# Designing a minibinder for a Prevotellaceae thioredoxin domain

A protein surface that mixes oily and charged groups asks two things of a binder. Nonpolar side chains need shelter from water, while charged ones need either a partner or continued access to solvent. This site, on a thioredoxin domain-containing protein from Prevotellaceae, posed that problem with a methionine and a phenylalanine set among aspartates, lysines and polar loops.

The target sequence: MKRKFVFLIFTYLVLASCTNSQVNTRERQIRFPKYEKFVCLGKEIPSANLKKTSMKIVMYADSTGCTGCKLQLDMWKFYIDDVRKVSNGRVSFLFYLQPRSIKELKYLLESEEFDYPVCIDIKGRFAKLNNLNGDYVCLLDKDNRIVLEGHPLQSARIKKKYFDKISQYK

The starting design, a helical minibinder of 74 residues: PPRKKNPEDLEVLREALDAYARLLDLEEEGEGSSEEARRDRETLERAKEHFRRRFGMSREDFDRDMRQRFPRRR

Here is the predicted structure of the unmutated complex.
């Protein structure tokens, strides 16, 4: 009879585990500043054009550290090209860059010939709105829910997760 | 600098960055002696030689550039 009792306890523990997993399924959404301006090589790009895609990769960089070192604009240019090939235009990039020096940031963008729209977020509004404490990268679905977090250019494992998710999403 | 980068140099750089990122992951996972890690080290060695020939870049300067690009992966 002890085997029946142990079996019942095991069944109860399994159900409790499933219940706990379901409690953690709610996903956070990214909120966007109401007044944002995206610029590409001196030309303003409407933010609606960037936000209508099926998925979005958000990159936020705060004003700390070495701007040229941490932005890694050449690595981002490679990654944008890779994602375009995989996604057939279904993924946009949302760069929110908080500069220490606007002149330094503009010089870096020009010198790297960074030909993708960026938001120069002088006041750090993106981080404040989303309670971010530093640099941040995530992947969003069409409803701006966070489906992955982590920097895809700092880890091949994370980059693969982004690729797999993008390939699965229609 | 206003000078455009040579397409071959960009491709070598891209391959090196991908190999370096994979190698860092493999080493953290205890796979630093794997065949995959060996291939990534070979890719890095070819890149080091390419930039030495093209620009006179020392191996130490190449290694420093790689470390600076991955600051969370000391």
């Amino acid at each position: 009879m002890k085997r029946k009792f142990v079996f019942l306890i095991f069944t109860y523990l399994v159900l409790a585990s499933c219940t706990n997993s379901q409690v953690n399924t709610r996903e956070r959404q990214i909120r966007f500043p109401k007044y944002e301006k995206f610029v590409c090589l001196g030309k303003e790009i409407p933010s609606a054009n960037l936000k209508k895609t099926s998925m979005k990769i958000v990159m936020y960089a705060d004003s700390t550290g070495c701007t040229g070192c941490k932005l890694q604009l050449d690595m981002w240019k490679f990654y944008i090209d890779d994602v375009r090939k995989v996604s057939n235009g279904r993924v946009s990039f949302l760069f929110y860059l908080q500069p220490r020096s606007i002149k330094e940031l503009k010089y870096l963008l020009e010198s790297e010939e960074f030909d993708y729209p960026v938001c120069i977020d002088i006041k750090g509004r993106f981080a404040k709105l989303n309670n971010l404490n530093g640099d941040y990268v995530c992947l969003l679905d069409k409803d701006n829910r966070i489906v992955l977090e982590g920097h895809p250019l700092q880890s091949a494992r994370i980059k693969k997760k982004y690729f797999d998710k993008i390939s699965q999403y229609k | 600098p206003p000078r455009k980068k040579n397409p071959e140099d960009l491709e070598v750089l891209r391959e090196a960055l991908d190999a370096y990122a994979r190698l860092l992951d493999l080493e953290e996972e205890g796979e630093g002696s794997s065949e995959e890690a060996r291939r990534d080290r070979e890719t890095l060695e070819r890149a080091k030689e390419h930039f030495r020939r093209r620009f006179g870049m020392s191996r130490e300067d190449f290694d420093r550039d790689m470390r600076q690009r991955f600051p969370r992966r000391r």

Every structure and binding outcome here came from computation rather than experiment. A script chose the substitutions, and each variant was built on and compared with the best design so far, called the current lead.

1. Ala21→Met changed a residue in the binder's first helix that only grazed target Ala156. Owing to this substitution, the complex was predicted to strengthen, and the variant became the current lead. Met21 lay against target Leu153, Gln154, Ser155 and Ala156. Elsewhere, binder Leu13 met target Phe78, while binder Glu29 lost its salt bridge to target Arg157. The long, flexible methionine probably filled space that alanine's single methyl group could not reach.

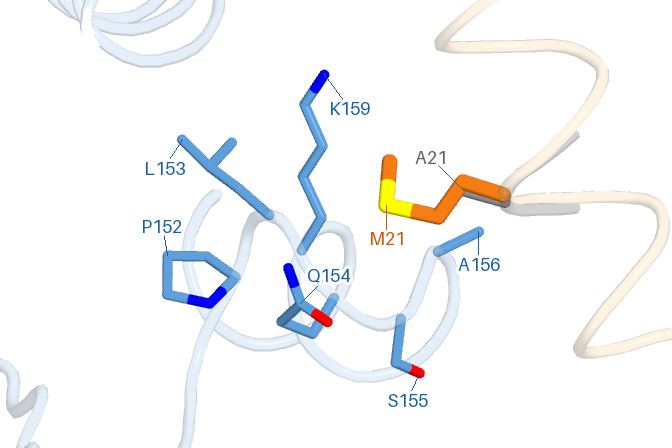
Ala21→Met, with the old side chain in gray, the new one in orange, and target residues Pro152 through Ala156 and Lys159 in blue. Each close-up shows one of several predicted models, with close polar atoms joined by dashes; the text goes by what most predictions agree on, which may be fewer bonds.

2. Lys48→Arg exchanged one positive side chain for another in the binder's second helix, where the lysine had no lasting contact with the target. The modelled interaction kept the strength of the current lead, and the substitution was not retained. Arginine found no partner either. Binder Glu28 and Glu29 formed salt bridges with target Arg157, to no evident benefit.

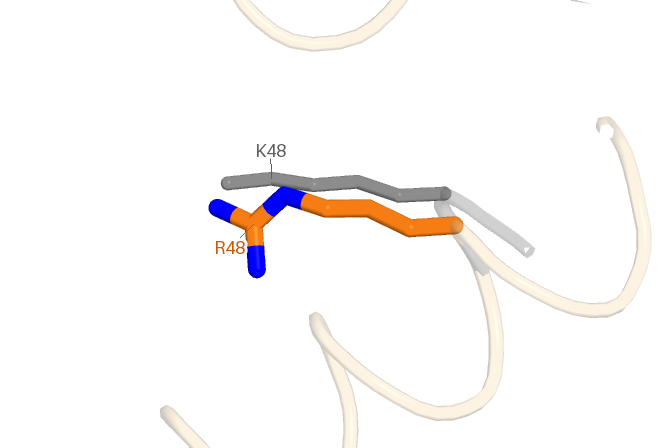
Lys48→Arg, with no target residue near enough to be drawn.

3. Arg72→Ser shortened a residue in the binder's tail loop that brushed target Gln154. It rendered the binder neither more nor less potent in the prediction, so the lead stood. Serine made the same glancing contact, suggesting that the arginine had contributed little in this arrangement of the tail.

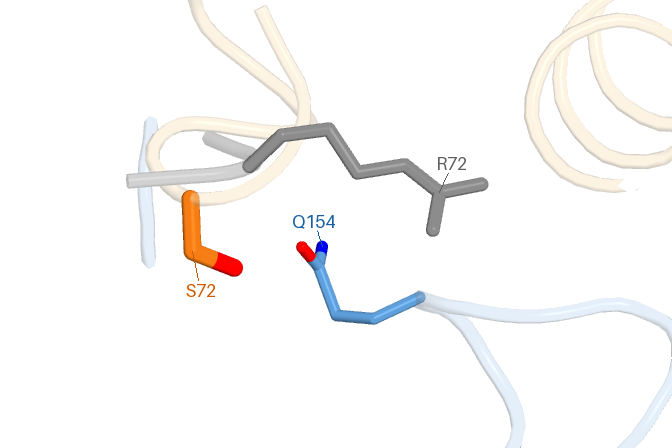
Arg72→Ser beside target Gln154.

4. Met57→Arg put a charge on a binder loop, at a position with no regular target partner. The computed complex stayed as stable as before, and the lead was unchanged. Arg57 also remained out of contact, which probably explained why so different a side chain mattered so little.

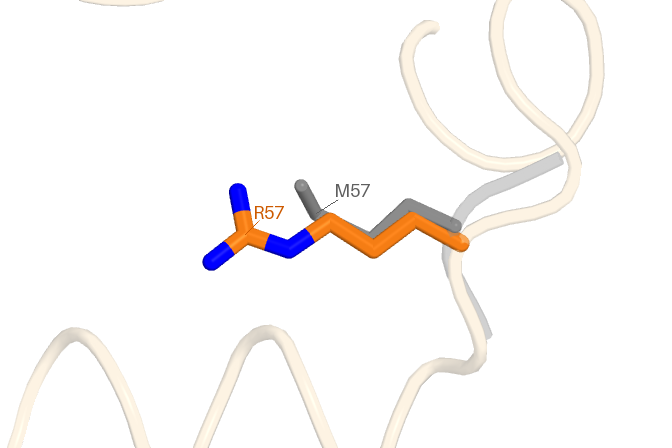
Met57→Arg, with no target residue within drawing range.

5. Arg72→Leu placed a nonpolar side chain where the binder's arginine skimmed target Gln154. The variant's predicted interaction matched that of the current lead, which stayed in place. Leucine hardly reached Gln154 either. Charged, small polar and oily residues had now fared alike here, consistent with a position at the fringe of this lead's interface.

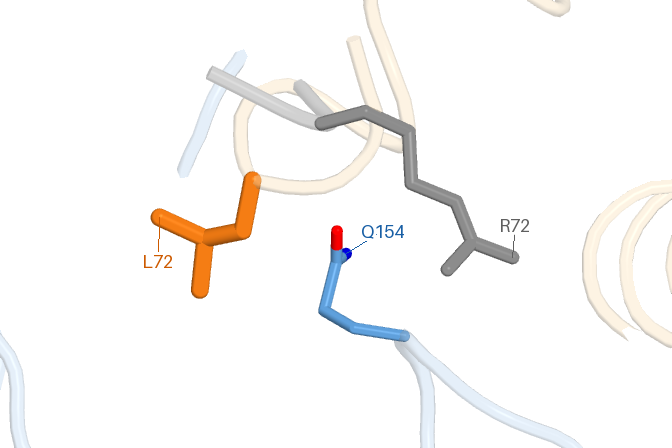
Arg72→Leu next to target Gln154.

6. Arg14→Phe replaced a residue in the binder's first helix that rested on target Phe78 and formed a salt bridge with target Asp82. The substitution was predicted to make the binder far less potent and was discarded. No reliable bound arrangement emerged, so new contacts could not be read. A phenyl ring cannot pair with a carboxylate, making the lost salt bridge a plausible cause.

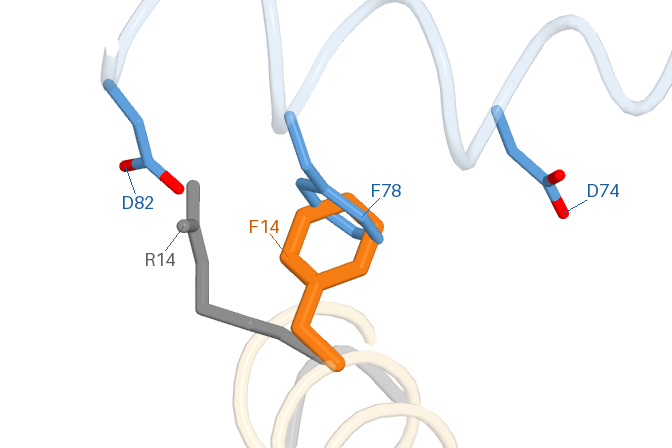
Arg14→Phe laid onto the earlier design's pose, with target Asp74, Phe78 and Asp82.

7. Gln68→Phe introduced a ring into the binder's third helix, where glutamine lightly touched target Cys69. With this change, the modelled complex held together as before, and the lead kept its glutamine. Phe68 settled against Cys69, and binder Glu29 regained its salt bridge to target Arg157. Extra contact in these places apparently offered little.

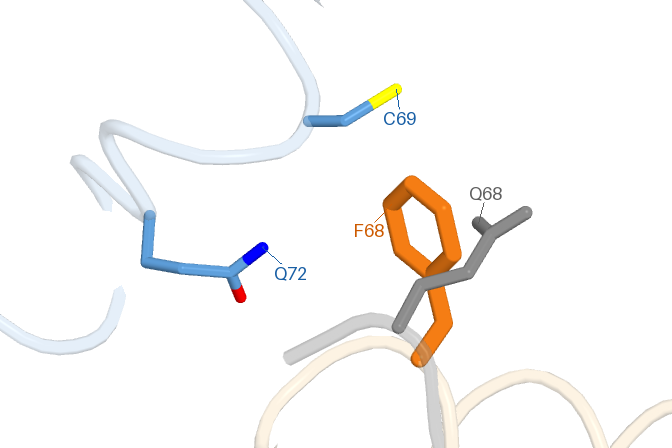
Gln68→Phe near target Cys69 and Gln72.

8. Arg69→Met altered the next residue along the binder. The arginine formed a salt bridge with target Asp74, leaned on target Gln72 and Met75, and hydrogen-bonded to Gln72, while its backbone bonded to target Gln154. The variant's computed interaction lost strength against the current lead, and it was dropped. Met69 made only backbone hydrogen bonds, to Gln72 and Gln154, and binder Leu13 and Leu17 came away from target Phe78. Binder Lys5 took up Asp74, but this apparently could not replace the arginine's combination of charge and packing.

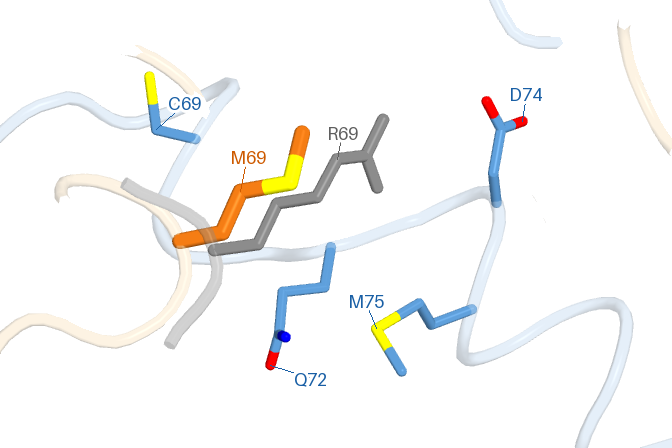
Arg69→Met among target Cys69, Gln72, Asp74 and Met75.

9. Arg14→Tyr revisited the binder arginine that covered target Phe78 and paired with target Asp82. It left the binder far less potent in the prediction and was not kept. Tyrosine still lay on Phe78 and hydrogen-bonded to target Asp82 and Lys159, but binder Leu13 and Leu17 lost their contact with Phe78. Taken with the phenylalanine result, this suggested that the position needed arginine's charge, its flexibility, or both. A neutral hydrogen bond from a rigid ring seemed a poor substitute.

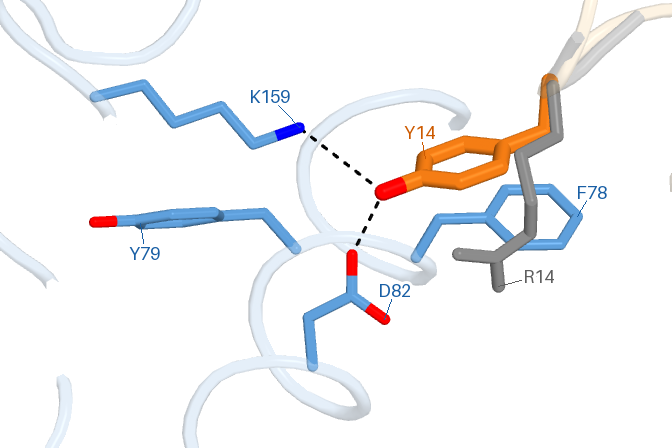
Arg14→Tyr with target Phe78, Tyr79, Asp82 and Lys159.

10. Phe70→Lys replaced a ring in the binder's third helix that sat against target Met75 and Gln154. Owing to this substitution, the complex was predicted to weaken greatly, and the lead stood. The variant could not be placed on the target with confidence. One possible reason was the cost of drawing a charged amine out of water into a spot suited to a nonpolar group.

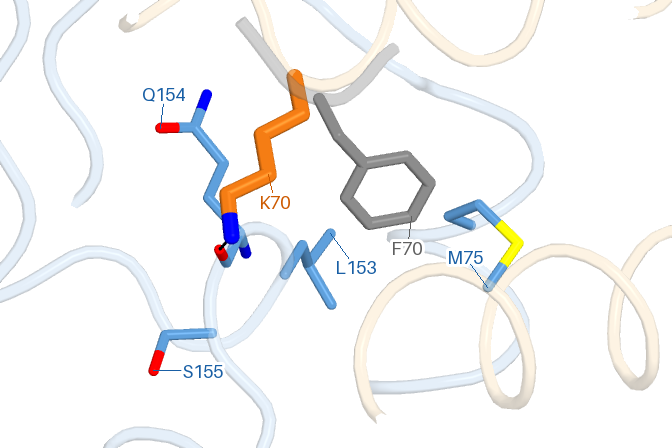
Pictured is Phe70→Lys with target Met75, Leu153, Gln154 and Ser155.

11. Pro71→Ser changed the start of the binder's tail, where proline only just reached target Gln154. The predicted interaction gained strength over the current lead, and Ser71 was carried forward with Met21. Serine itself scarcely touched Gln154, but its neighbours made new contacts. Binder Arg72 lay against target Lys70 and formed a salt bridge with target Asp135, and the backbone of binder Arg73 hydrogen-bonded to Gln154. Proline restricts backbone geometry, so removing it may have let the whole tail fit the surface better.

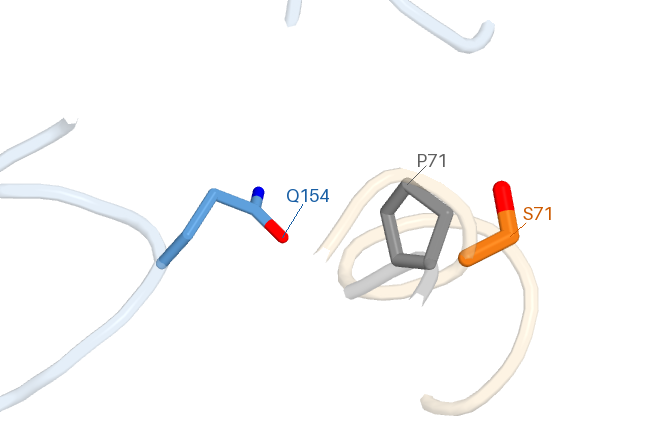
Pro71→Ser alongside target Gln154.

12. Leu17→Ser put a small polar residue in the binder's first helix, where leucine contacted target Met75 and Phe78. It rendered the binder more potent in the prediction, and Ser17 joined Met21 and Ser71 in the lead. Serine kept only the Met75 contact, while binder Leu13 shifted from Phe78 to Met75. Farther away, binder Gln68 closed on target Cys69, and binder Arg72 bonded to the backbone of target Thr64. Binder Arg14 also no longer sat near the like charge of target Lys85. Removing bulk may have allowed the binder to seat more comfortably.

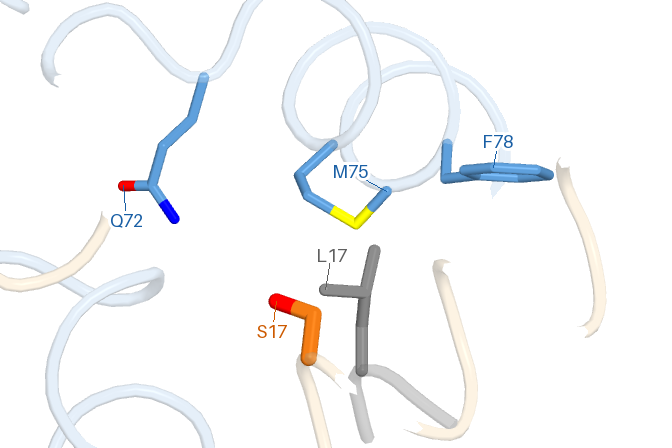
Leu17→Ser facing target Gln72, Met75 and Phe78.

13. Arg69→Gln removed the charge from the binder residue that paired with target Asp74, rested on target Gln72 and made a backbone bond to target Gln154. The modelled complex weakened as a result, so arginine stayed. Glutamine preserved the latter two contacts and added a hydrogen bond to Gln72, while Asp74 again passed to binder Lys5. Both neutral replacements had now fallen short, pointing to the value of a salt bridge from this particular position.

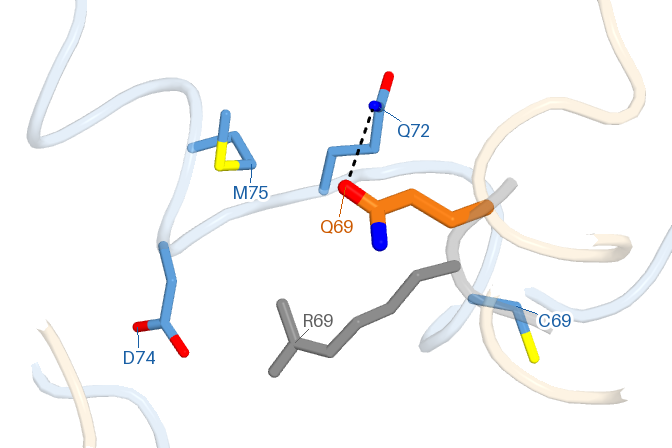
Arg69→Gln with target Cys69, Gln72, Asp74 and Met75.

14. Gln68→Arg added a positive charge where the binder's glutamine now pressed against target Cys69. The variant's predicted interaction was weaker than the current lead's, and it was set aside. Arg68 kept the Cys69 contact, but binder Arg69 lost its packing against target Gln72, and binder Arg73 came near the like-charged target Arg157. Another charge may have disturbed this arginine-rich end of the binder, though the contacts did not settle the cause.

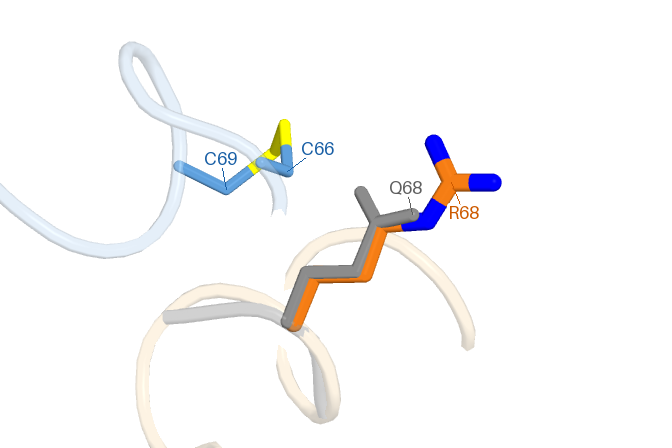
Gln68→Arg near target Cys66 and Cys69.

15. Arg72→His changed a binder residue that by now formed salt bridges with target Asp62 and Asp135, hydrogen-bonded to target Thr64 and lay against target Lys70. The substitution left the binder's expected potency unchanged, and the lead kept arginine. Histidine retained only the Lys70 contact. Relief of repulsion from that lysine, along with new salt bridges from binder Asp25 and Glu28 to target Arg157, may have offset the losses. The result cautioned against crediting the earlier Pro71→Ser gain to Arg72's contacts alone.

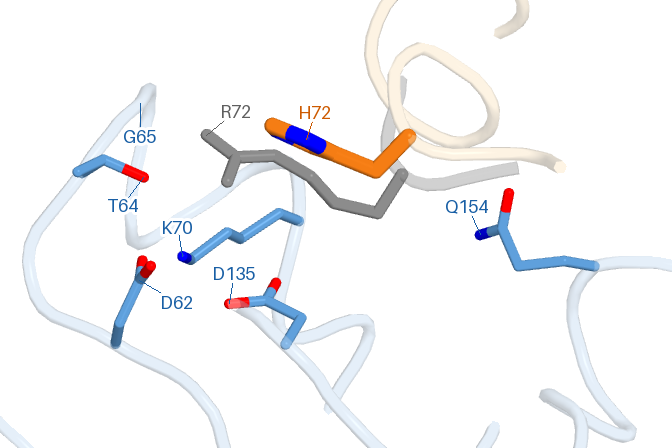
Arg72→His among target Asp62, Thr64, Gly65, Lys70, Asp135 and Gln154.

16. Phe70→Leu exchanged the binder's ring, which in this lead rested on target Gln154, for a smaller nonpolar group. The computed complex remained about as strong as before, and the substitution was not adopted. Leucine made the same contact with Gln154. Set beside the lysine result, this suggested that nonpolar character mattered more here than aromaticity.

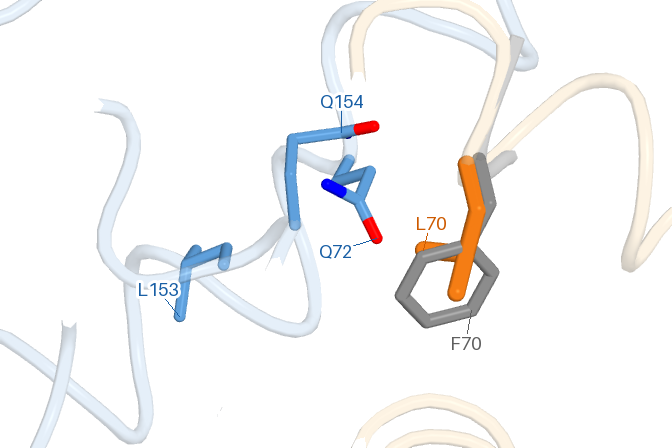
Phe70→Leu with target Gln72, Leu153 and Gln154.

17. Gln68→Asn trimmed one methylene group from the binder side chain lying against target Cys69. The variant kept the predicted strength of the current lead and did not replace it. Asparagine still reached Cys69. Neutral residues of quite different sizes had been tolerated here, which made charge the likelier problem with arginine.

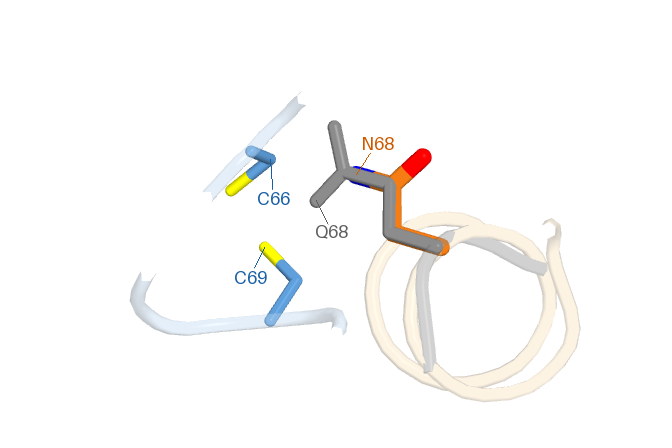
Gln68→Asn beside target Cys66 and Cys69.

The best design overall was variant 12, carrying Leu17→Ser/Ala21→Met/Pro71→Ser. It was predicted to bind far better than the starting design, and its interface was modelled with confidence.

Its sequence: PPRKKNPEDLEVLREASDAYMRLLDLEEEGEGSSEEARRDRETLERAKEHFRRRFGMSREDFDRDMRQRFSRRR

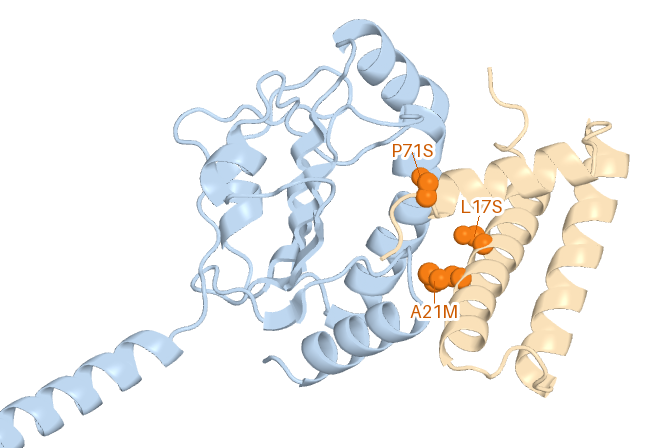
The whole final complex, with the target in pale blue, the binder in pale orange and the side chains that differ from the start as orange spheres.

For this target, the predictions favored two binder arginines facing acidic partners: Arg14, which paired with target Asp82 while lying across Met75 and Phe78, and Arg69, which paired with target Asp74. They also favored nonpolar side chains against the target loop around Gln154, with methionine at binder position 21 and phenylalanine or leucine at 70. Small serines were preferred to leucine at binder position 17 and proline at 71, probably because they let neighbouring residues settle. Binder Asp18, Asp25 and Glu29 supplied polar contacts to the target stretch from Ser155 to Lys159, although no variant tested their importance.

The predictions argued against aromatic rings at binder position 14, neutral residues at 69, and positive charge at 68 or 70. They offered no reward for the changes away from the interface at binder positions 48 and 57, and position 72 tolerated every replacement tried, even when its arginine looked well connected.